Designing a minibinder against a YbjN domain-containing protein

The site on this YbjN domain-containing protein from an Oscillospiraceae bacterium posed a problem of mixed chemistry. Its strands, loops and a stretch of helix placed hydrophobic side chains among charged and polar groups, so a binder had to cover nonpolar surface while leaving the polar groups either a partner or access to water.

The target sequence was: MLNTCAELFVENLKSKNLNFECGTTKSGDSVVEFPYSGKVAKMFFGGNDGGYLSIYVVYERVPEDKLSDVIFACNELNCRYKWVTFYVDSDNDVVLHDDAILSVSNAADEAFELLVRILKIGDEVKPDIMRAIYA

The starting binder, 78 residues long, was: GLYWRPIPKSIEENIGLIEKMIAKTRAKIADVEEKLKNPGLKPLVRKVLQNNLAVHQADLADFLEELAEAKEELARAQ

This is the structural model for those sequences.
Amino acid sequence: MLNTCAELFVENLKSKNLNFECGTTKSGDSVVEFPYSGKVAKMFFGGNDGGYLSIYVVYERVPEDKLSDVIFACNELNCRYKWVTFYVDSDNDVVLHDDAILSVSNAADEAFELLVRILKIGDEVKPDIMRAIYA
Amino acid sequence: GLYWRPIPKSIEENIGLIEKMIAKTRAKIADVEEKLKNPGLKPLVRKVLQNNLAVHQADLADFLEELAEAKEELARAQ
């Protein structure tokens, strides 16, 4: 069963005819996964009513010989962007991350706008990430 | 990583999902352990892989505990 904010967000996605998958974490957080442009956004709704939102976009796998270049690029991007962080996770994937606090009254709309924002930033920084991995 | 799974329809389905996560995590550990055998790794890369291994090992321990709890729940339901 999804928590309140996740359910409201999922109802918003359904009203827009958008696809998603959902589930839970061990701790009982609600999770909504949203596919976009060959990537996946993972949205974790935790805390009371699911109002603590964490969004992760798993972007690109980094080969070991490019880890230092990509870590450096992530640091440079973190200096340029105020609303999204960039890092390499324990699977060597570049990940974009954002956190927010939702109220039940605006959860559906706000979660969707934050999702759109992080996806747009991902598109904007794609050349920087690809240059670090492939150039 | 960022683990989650579909909402299970039954205790048995939950156990199956946990077992799949355990298998995936063991494969990640084996892969990282193999890569760490390379003596030519640059220091930063070795540190990253060592941290990855530690994270995967912690995840495995958590999944094994979760599996034990789910099996106890199943036994009580029978």
């Amino acid at each position: 069963m999804l928590n309140t904010c996740a359910e409201l967000f999922v109802e918003n996605l359904k009203s827009k005819n958008l696809n998603f998958e959902c589930g839970t974490t061990k701790s009982g957080d609600s999770v909504v996964e949203f596919p976009y442009s060959g990537k996946v956004a993972k949205m974790f709704f935790g805390g009371n009513d699911g109002g603590y939102l964490s969004i992760y976009v798993v972007y690109e796998r980094v080969p070991e010989d490019k880890l230092s270049d990509v870590i450096f690029a992530c640091n440079e991007l973190n200096c340029r962007y105020k609303w999204v962080t960039f890092y390499v996770d324990s699977d060597n994937d570049v990940v974009l991350h954002d956190d927010a606090i939702l109220s039940v009254s605006n959860a559906a709309d706000e979660a969707f706008e934050l999702l759109v924002r992080i996806l747009k930033i991902g598109d904007e920084v794609k050349p920087d990430i690809m240059r670090a991995i492939y150039a | 990583g960022l683990y989650w799974r579909p909402i299970p329809k039954s205790i048995e389905e939950n156990i199956g999902l946990i077992e799949k996560m355990i298998a995936k995590t063991r494969a990640k550990i084996a892969d990282v352990e193999e890569k760490l055998k390379n003596p030519g790794l640059k220091p930063l890369v070795r540190k990253v892989l060592q941290n990855n291994l530690a994270v995967h090992q912690a995840d495995l321990a958590d999944f094994l505990e979760e599996l034990a709890e789910a099996k106890e729940e199943l036994a009580r339901a029978q």

Binding was never measured, and every structure and effect described here was computed by a model. Each candidate was made from the baseline, the best design up to that point, and compared with it.

At the start, the binder's N-terminal loop lay against the target's strands. Its first helix formed salt bridges with target Asp91 and Glu64, and its second ran past target Leu67, Ser90 and Lys26.

The first candidate, R5H in the N-terminal loop, was predicted to be harmless but no improvement. Histidine, like arginine, made a backbone-to-backbone hydrogen bond with target Thr24, an interaction that uses no side-chain atoms. The starting design remained the baseline.

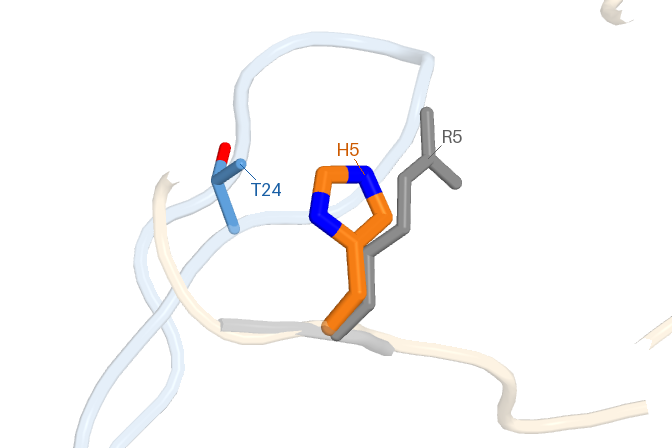
R5H beside target Thr24, with the old side chain in gray, the new one in orange and the target in blue. Throughout, dashed lines are the polar contacts of just the one model drawn; a bond that most other predictions lack is treated as absent in the text.

L49K and E66Q, both in the second helix, were predicted to destabilize the complex. Binder Leu49 had only grazed target Glu64 and Asn92, whereas lysine formed a salt bridge with Glu64. Gln66 still lay against target Lys26, which now paired with binder Asp62. However, binder His56 lost its hydrogen bond to the target's Ser90 backbone, a loss the new ion pairs may not have repaid.

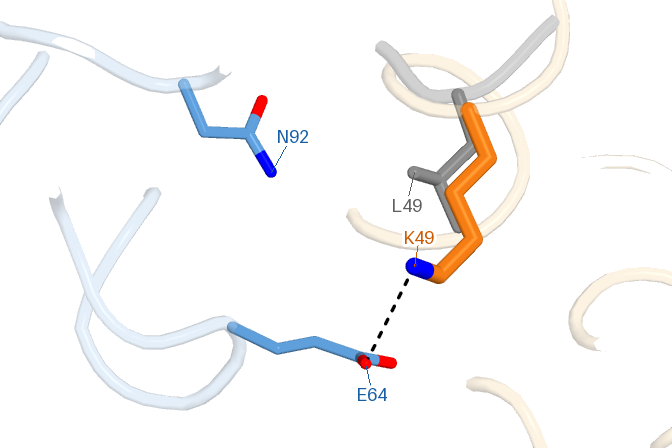
L49K with target Glu64 and Asn92.

I29V in the first helix and V48H in the second were together predicted to stabilize the complex. Binder Val48 had touched target Leu67; histidine also reached Ile71 and Val88 and hydrogen-bonded to Asn92, although the salt bridge from binder Lys35 to target Glu64 disappeared. A ring with polar nitrogens plausibly suited this mixed patch. Position 29 had no stable contact, but the two effects were not separated. Both mutations entered the baseline.

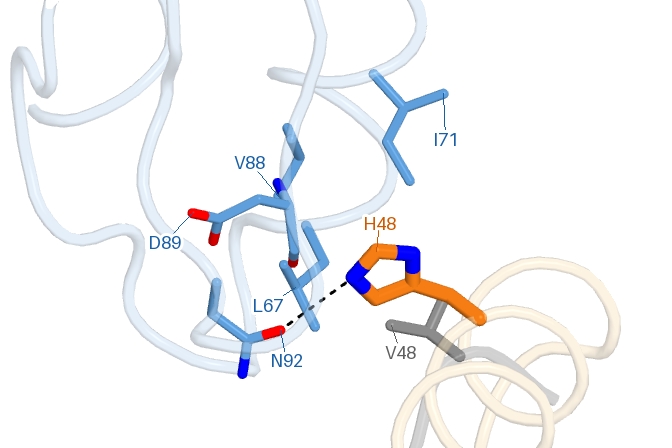
V48H among target Leu67, Ile71, Val88, Asp89 and Asn92.

Pairing R5H with K47A in the second helix left predicted stability about the same, and neither was kept. Binder position 47 had no lasting target contact in either form. His5 only brushed target Thr24 this time, suggesting that the backbone hydrogen bond there could loosen at little cost.

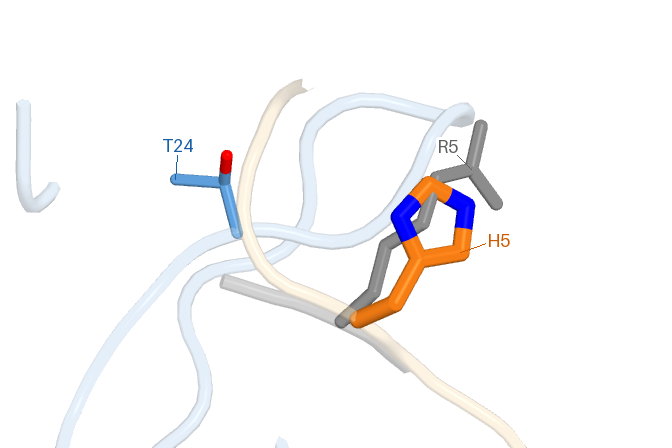
R5H next to target Thr24.

A candidate with I7Y in the N-terminal loop and N52E and D62G in the second helix was expected to be a much weaker binder. It could not be placed reliably on the target. Previously, binder Ile7 had rested on target Met1, Asp62 had grazed target Lys26, and Asn52 had hydrogen-bonded to target Asn92 and the Ser90 backbone. Glutamate cannot donate hydrogen bonds as asparagine does, which offered one possible cause, though any of the three mutations could have contributed.

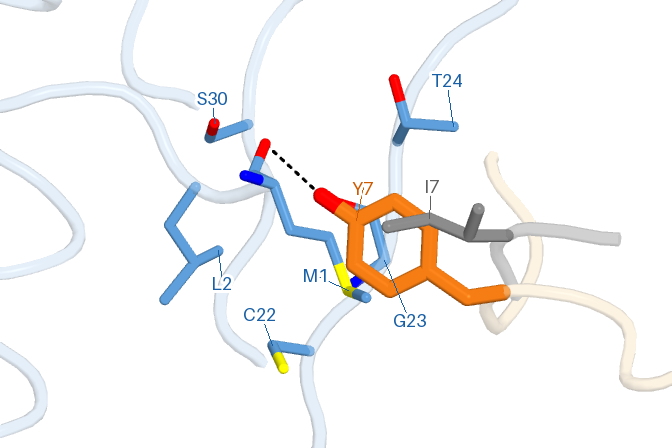
I7Y with target Met1, Leu2, Cys22, Gly23, Thr24 and Ser30.

M21H, in the first helix, was predicted to be helpful and was carried forward. Neither side chain held a contact with the target, and binder Leu44 and His48 both drew away from target Ile71. The contacts did not explain the gain.

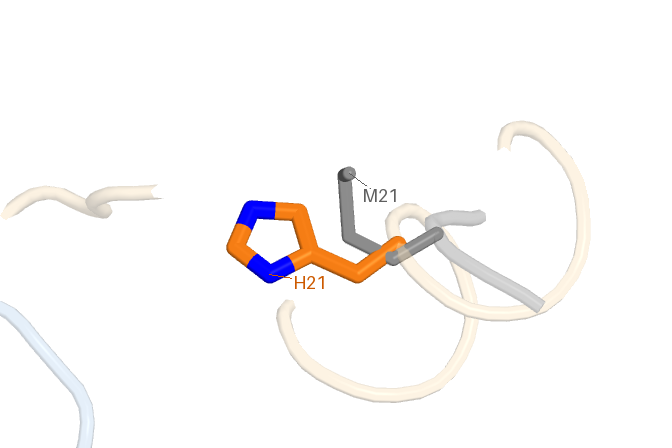
M21H, with no target residue near enough to be drawn.

The loop mutations W4V and R5Y were predicted to be harmful. Binder Trp4 had spread across target Glu21, Cys22, Gly23, Val31 and Glu33, hydrogen-bonding to Glu33, while the small valine reached only Val31 and Phe44. Tyr5 leaned on target Lys26 and no longer made the Thr24 backbone bond. Reduced coverage of the strands was a likely cause, although the mutations were not tested apart.

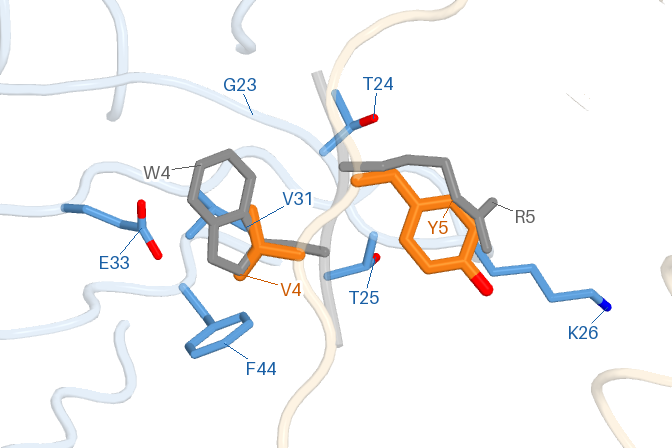
W4V and R5Y with target Gly23 through Lys26, Val31, Glu33 and Phe44.

Combining R5G, K42Q in the loop between the helices, and E66M was predicted to destabilize the complex severely. Binder Gln42 gained a hydrogen bond to target Ser68, and Met66 stayed against target Lys26. But Gly5 lost the bond to target Thr24, and binder Trp4 and Ile7 left target Glu21 and Met1, respectively. Glycine's flexibility may have loosened the N-terminal loop.

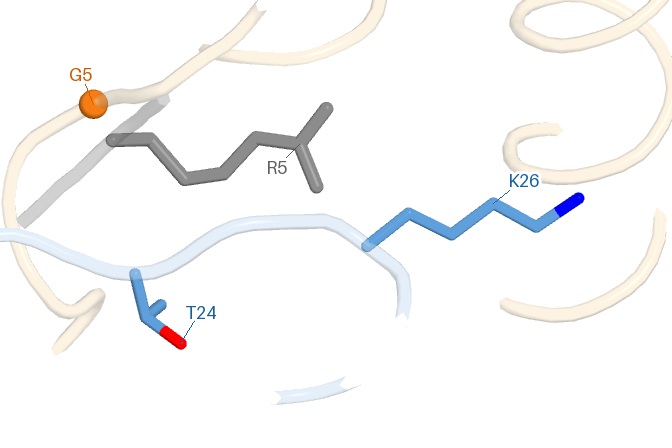
R5G near target Thr24 and Lys26.

With Y3N and W4M, the candidate was expected to be a weaker binder. Binder position 3 was marginal to the interface before and after. Methionine touched the same target residues as Trp4 but lacked its hydrogen bond to Glu33, and binder Ile7 slipped off target Met1. This suggested that the indole's rigid face and NH group offered something a flexible hydrophobic chain could not.

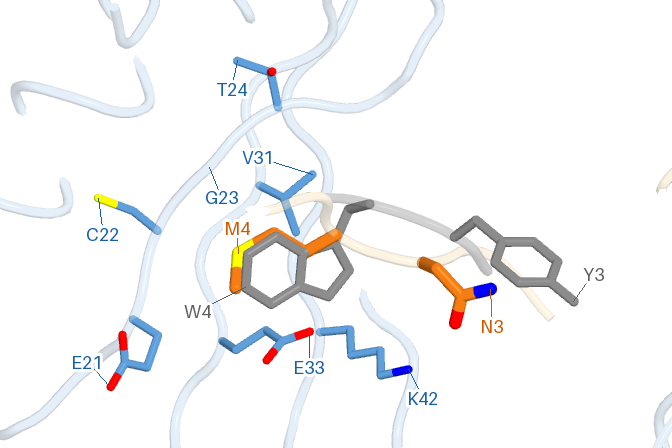
W4M and Y3N with target Glu21 through Thr24, Val31, Glu33 and Lys42.

R5H, joined by L17Y in the first helix and L49F in the second, was predicted to stabilize the complex. Binder Phe49 packed against target Glu64 and Leu67, where leucine had hardly reached the surface. His5 kept the bond to target Thr24, binder Ile7 added contacts with target Gly23 and Thr24, and Tyr17 had no regular target partner. Binder Lys35 left target Glu64, and His48 lost a hydrogen bond to the target's Asp89 backbone. The added packing plausibly outweighed these losses, though no single mutation could be credited. All three joined the baseline.

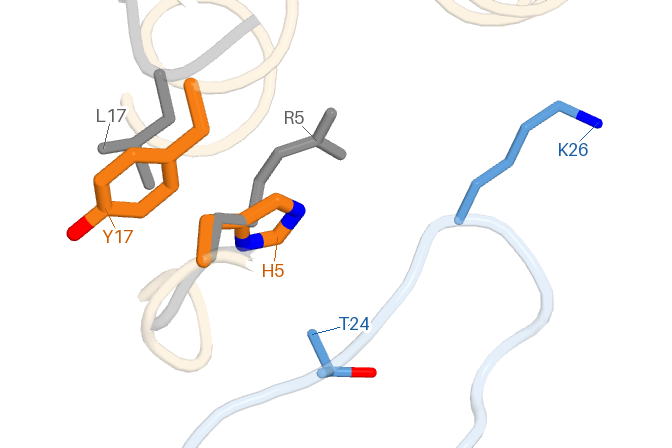
R5H and L17Y, shown with target Thr24 and Lys26.

L2W, H5T and P6Y, all in the N-terminal loop, were predicted to be very harmful. Binder Leu2 had sat against target Lys42, Phe44 and Tyr56, but tryptophan merely skimmed Lys26. Binder Tyr3 moved onto target Thr25, Val31 and Phe44, Thr5 traded target Thr24 for Glu33, and Trp4 left target Glu21 through Gly23. Tyr6 found no stable partner. The added bulk may have pushed the loop out of register.

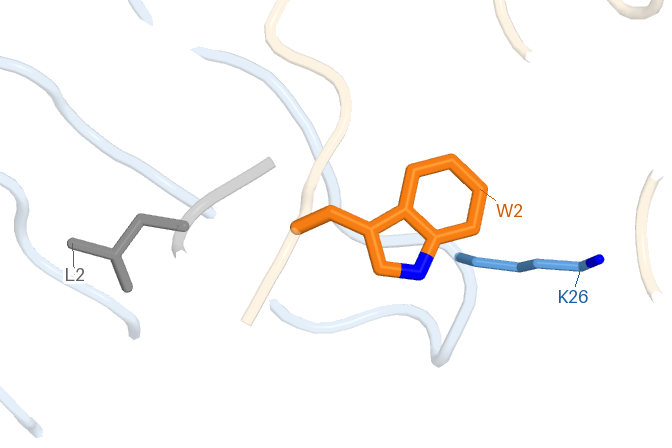
L2W and target Lys26, with the old binder superimposed on the new pose.

L44F, early in the second helix, was predicted to be neutral and was not retained. The ring kept leucine's contact with target Ser68 and added Ile71, but binder Val45 lost target Leu67 and binder His48 lost target Val88. Packing seemed to have been redistributed without net benefit.

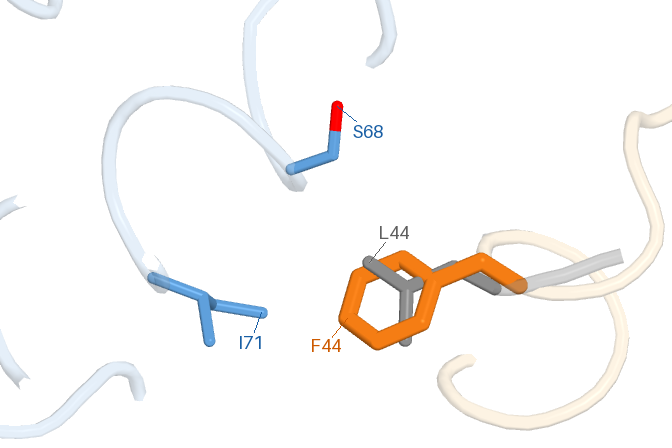
L44F against target Ser68 and Ile71.

H5S, I7T and D62L gave a candidate expected to bind more weakly. Binder Ser5 preserved the backbone bond to target Thr24. Thr7 scarcely reached target Met1, Gly23 and Thr24, which isoleucine had covered, and Leu62 gave up aspartate's contact with target Lys26. Lost hydrophobic packing, the removal of an acid near that lysine, or both could have been responsible.

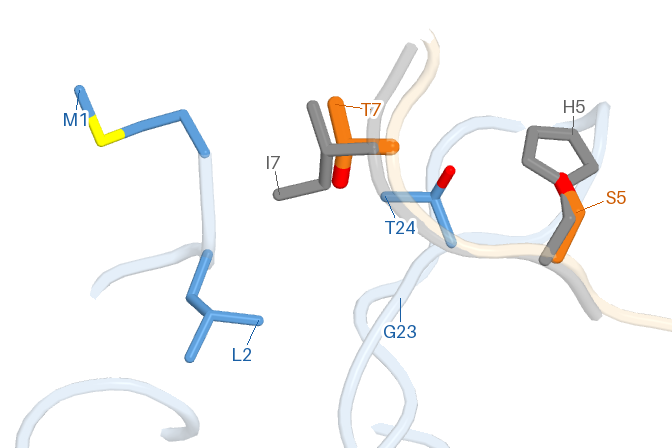
I7T and H5S with target Met1, Leu2, Gly23 and Thr24.

L41I in the connecting loop, with V45W and D62N in the second helix, was predicted to destabilize the complex greatly. Binder Trp45 extended beyond valine's contact with target Leu67 to Glu64 and Asp65, but binder Phe49 lost target Leu67 and His48 lost target Val88. The indole may have crowded out its neighbors. Ile41 also lost a faint contact with target Glu64, and Asn62 only grazed target Lys26.

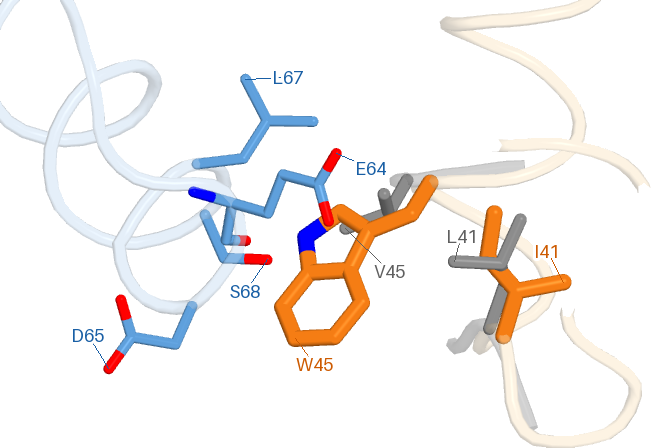
V45W and L41I with target Glu64, Asp65, Leu67 and Ser68.

For P8L, N52E and E66L, the prediction was a much weaker binder, with no dependable placement on the target. Binder Pro8 had been at the fringe of the interface near target Thr24, and Glu66 had rested on target Lys26. Both candidates containing N52E thus lacked a reliable pose. A carboxylate may have disrupted asparagine's hydrogen bonds and been repelled by target Asp89 and Asp91, though N52E was never tested alone.

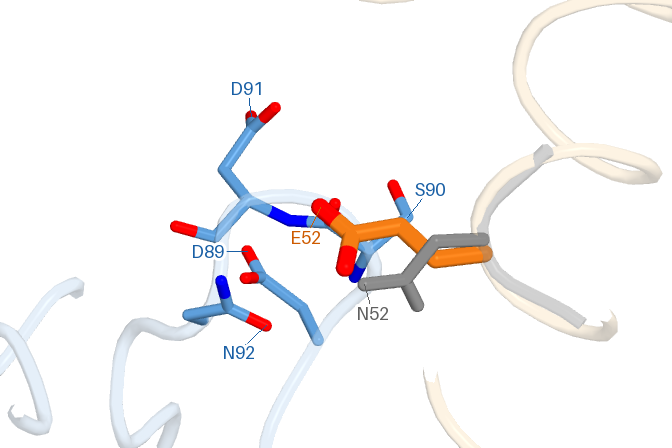
N52E near target Asp89, Ser90, Asp91 and Asn92, with the variant superimposed on the earlier design's pose.

P6Q, L41K and E66L were predicted to be strongly harmful. Two peripheral binder positions gained partners: Gln6 hydrogen-bonded to target Glu21, and Lys41 formed a salt bridge with target Glu64. Leu66 still touched target Lys26, without a complementary charge. Meanwhile binder Leu2 lost target Lys42, and Ile7 lost target Gly23 and Thr24. Proline may have been holding the loop in a shape that seated those residues.

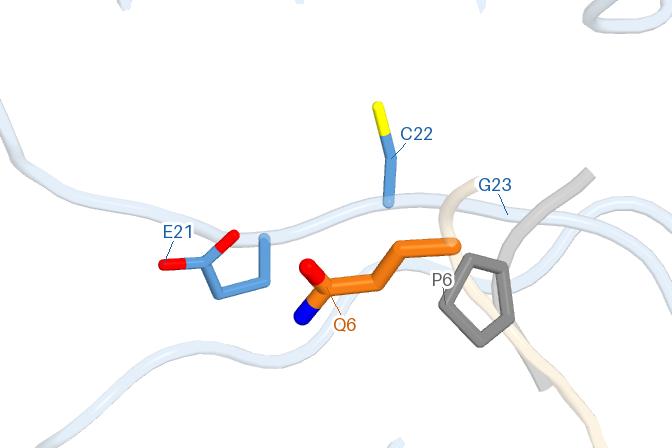
P6Q beside target Glu21, Cys22 and Gly23.

The reversion H48V was predicted to make little difference, and histidine stayed. Valine gave up the packing against target Val88 and the hydrogen bond to Asn92 and only brushed Leu67, while binder Val45 regained target Glu64. Histidine's contacts therefore appeared dispensable in this baseline, perhaps because binder Phe49 now also covered target Leu67.

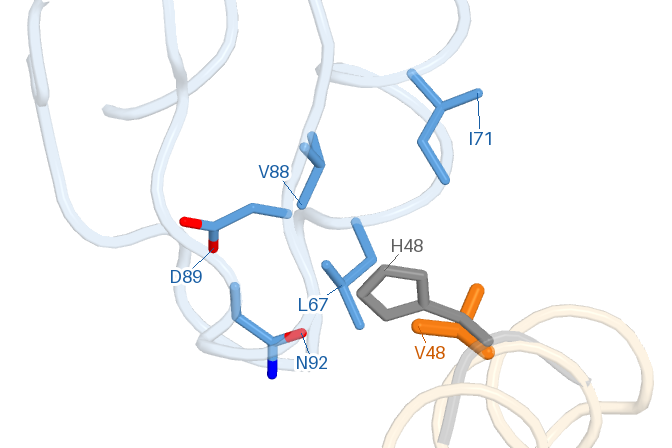
H48V among target Leu67, Ile71, Val88, Asp89 and Asn92.

Together, H56M and E66Q in the second helix were predicted to destabilize the complex sharply. Methionine still touched target Ser90 but lacked histidine's hydrogen bond to its backbone. Binder Asn52 also lost its bonds to target Ser90 and Asn92, and Trp4 left target Glu21, suggesting that His56 helped position other contacts. Gln66 remained on target Lys26, though its loss of charge could have contributed.

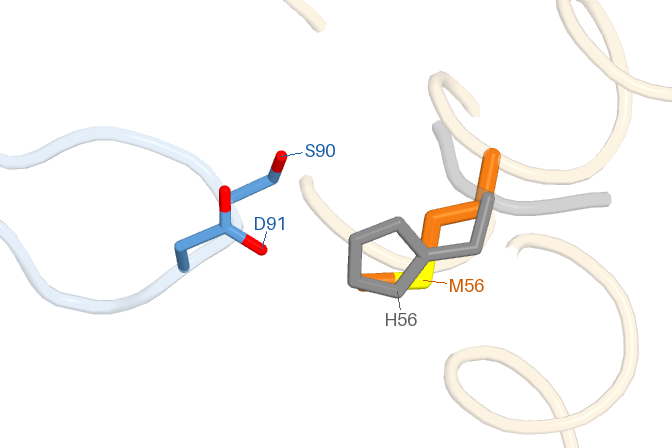
H56M with target Ser90 and Asp91.

H48Y alone was predicted to be harmful. Tyrosine kept histidine's contacts with target Leu67, Val88 and Asn92 and added a hydrogen bond to the Asp89 backbone. However, binder Leu44 and Val45 came away from target Ser68 and Leu67, respectively, as though the longer side chain had propped up that end of the helix.

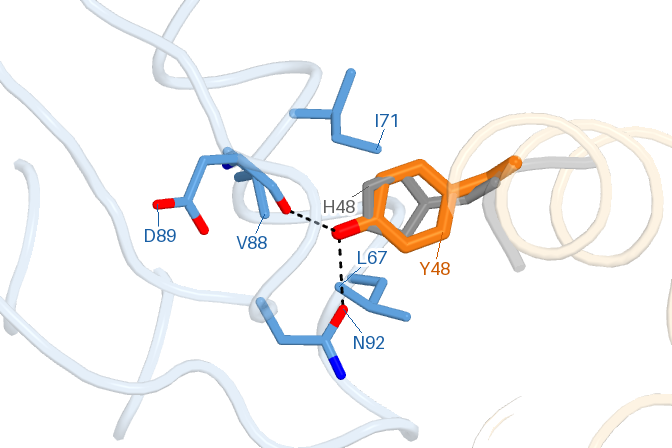
H48Y among target Leu67, Ile71, Val88, Asp89 and Asn92.

The best design carried R5H, L17Y, M21H, I29V, V48H and L49F. It had a confidently modelled interface and was expected to be a much stronger binder than the starting design.

Its sequence was: GLYWHPIPKSIEENIGYIEKHIAKTRAKVADVEEKLKNPGLKPLVRKHFQNNLAVHQADLADFLEELAEAKEELARAQ

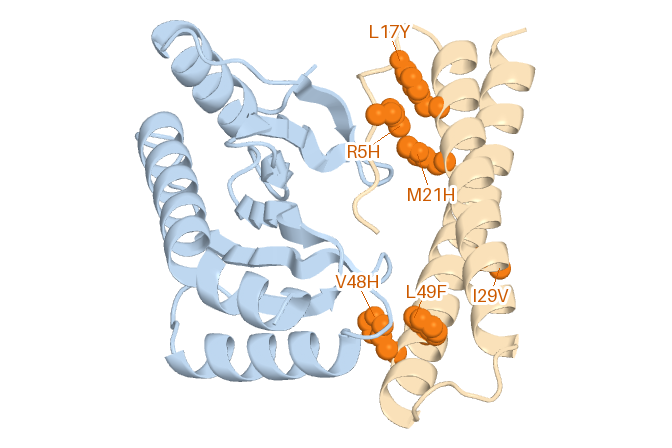
The whole final complex, with the target in pale blue, the binder in pale orange and the side chains that differ from the start as orange spheres.

Along the target's strands, the predictions favored a binder loop with leucine at position 2 against target Phe44 and Tyr56, tryptophan at 4 to cover the surface and bond to target Glu33, and isoleucine at 7 by target Met1. Position 5 met target Thr24 through its backbone and accepted arginine or histidine, while Pro6 seemed worth keeping for shape.

On the second helix, they favored the hydrogen-bond donors Asn52 and His56 facing target Ser90, and a compact Val45 beside an aromatic Phe49 over target Leu67. Position 48 accepted histidine or valine, and position 44 leucine or phenylalanine. Binder Lys28 on target Asp91 and Val55 on target Ser90 also formed part of the interface but were never varied. Every candidate that replaced binder Asp62 or Glu66 near target Lys26 fared worse, although always with other mutations present.

The predictions argued against tyrosine at binder position 48 and, on evidence from combined mutations, against glutamate at 52, methionine at 56, glycine at 5, smaller residues at 4 and tryptophan at 2 or 45. They favored preserving the loop's packing and the hydrogen bonds around target Ser90 over adding salt bridges to target Glu64.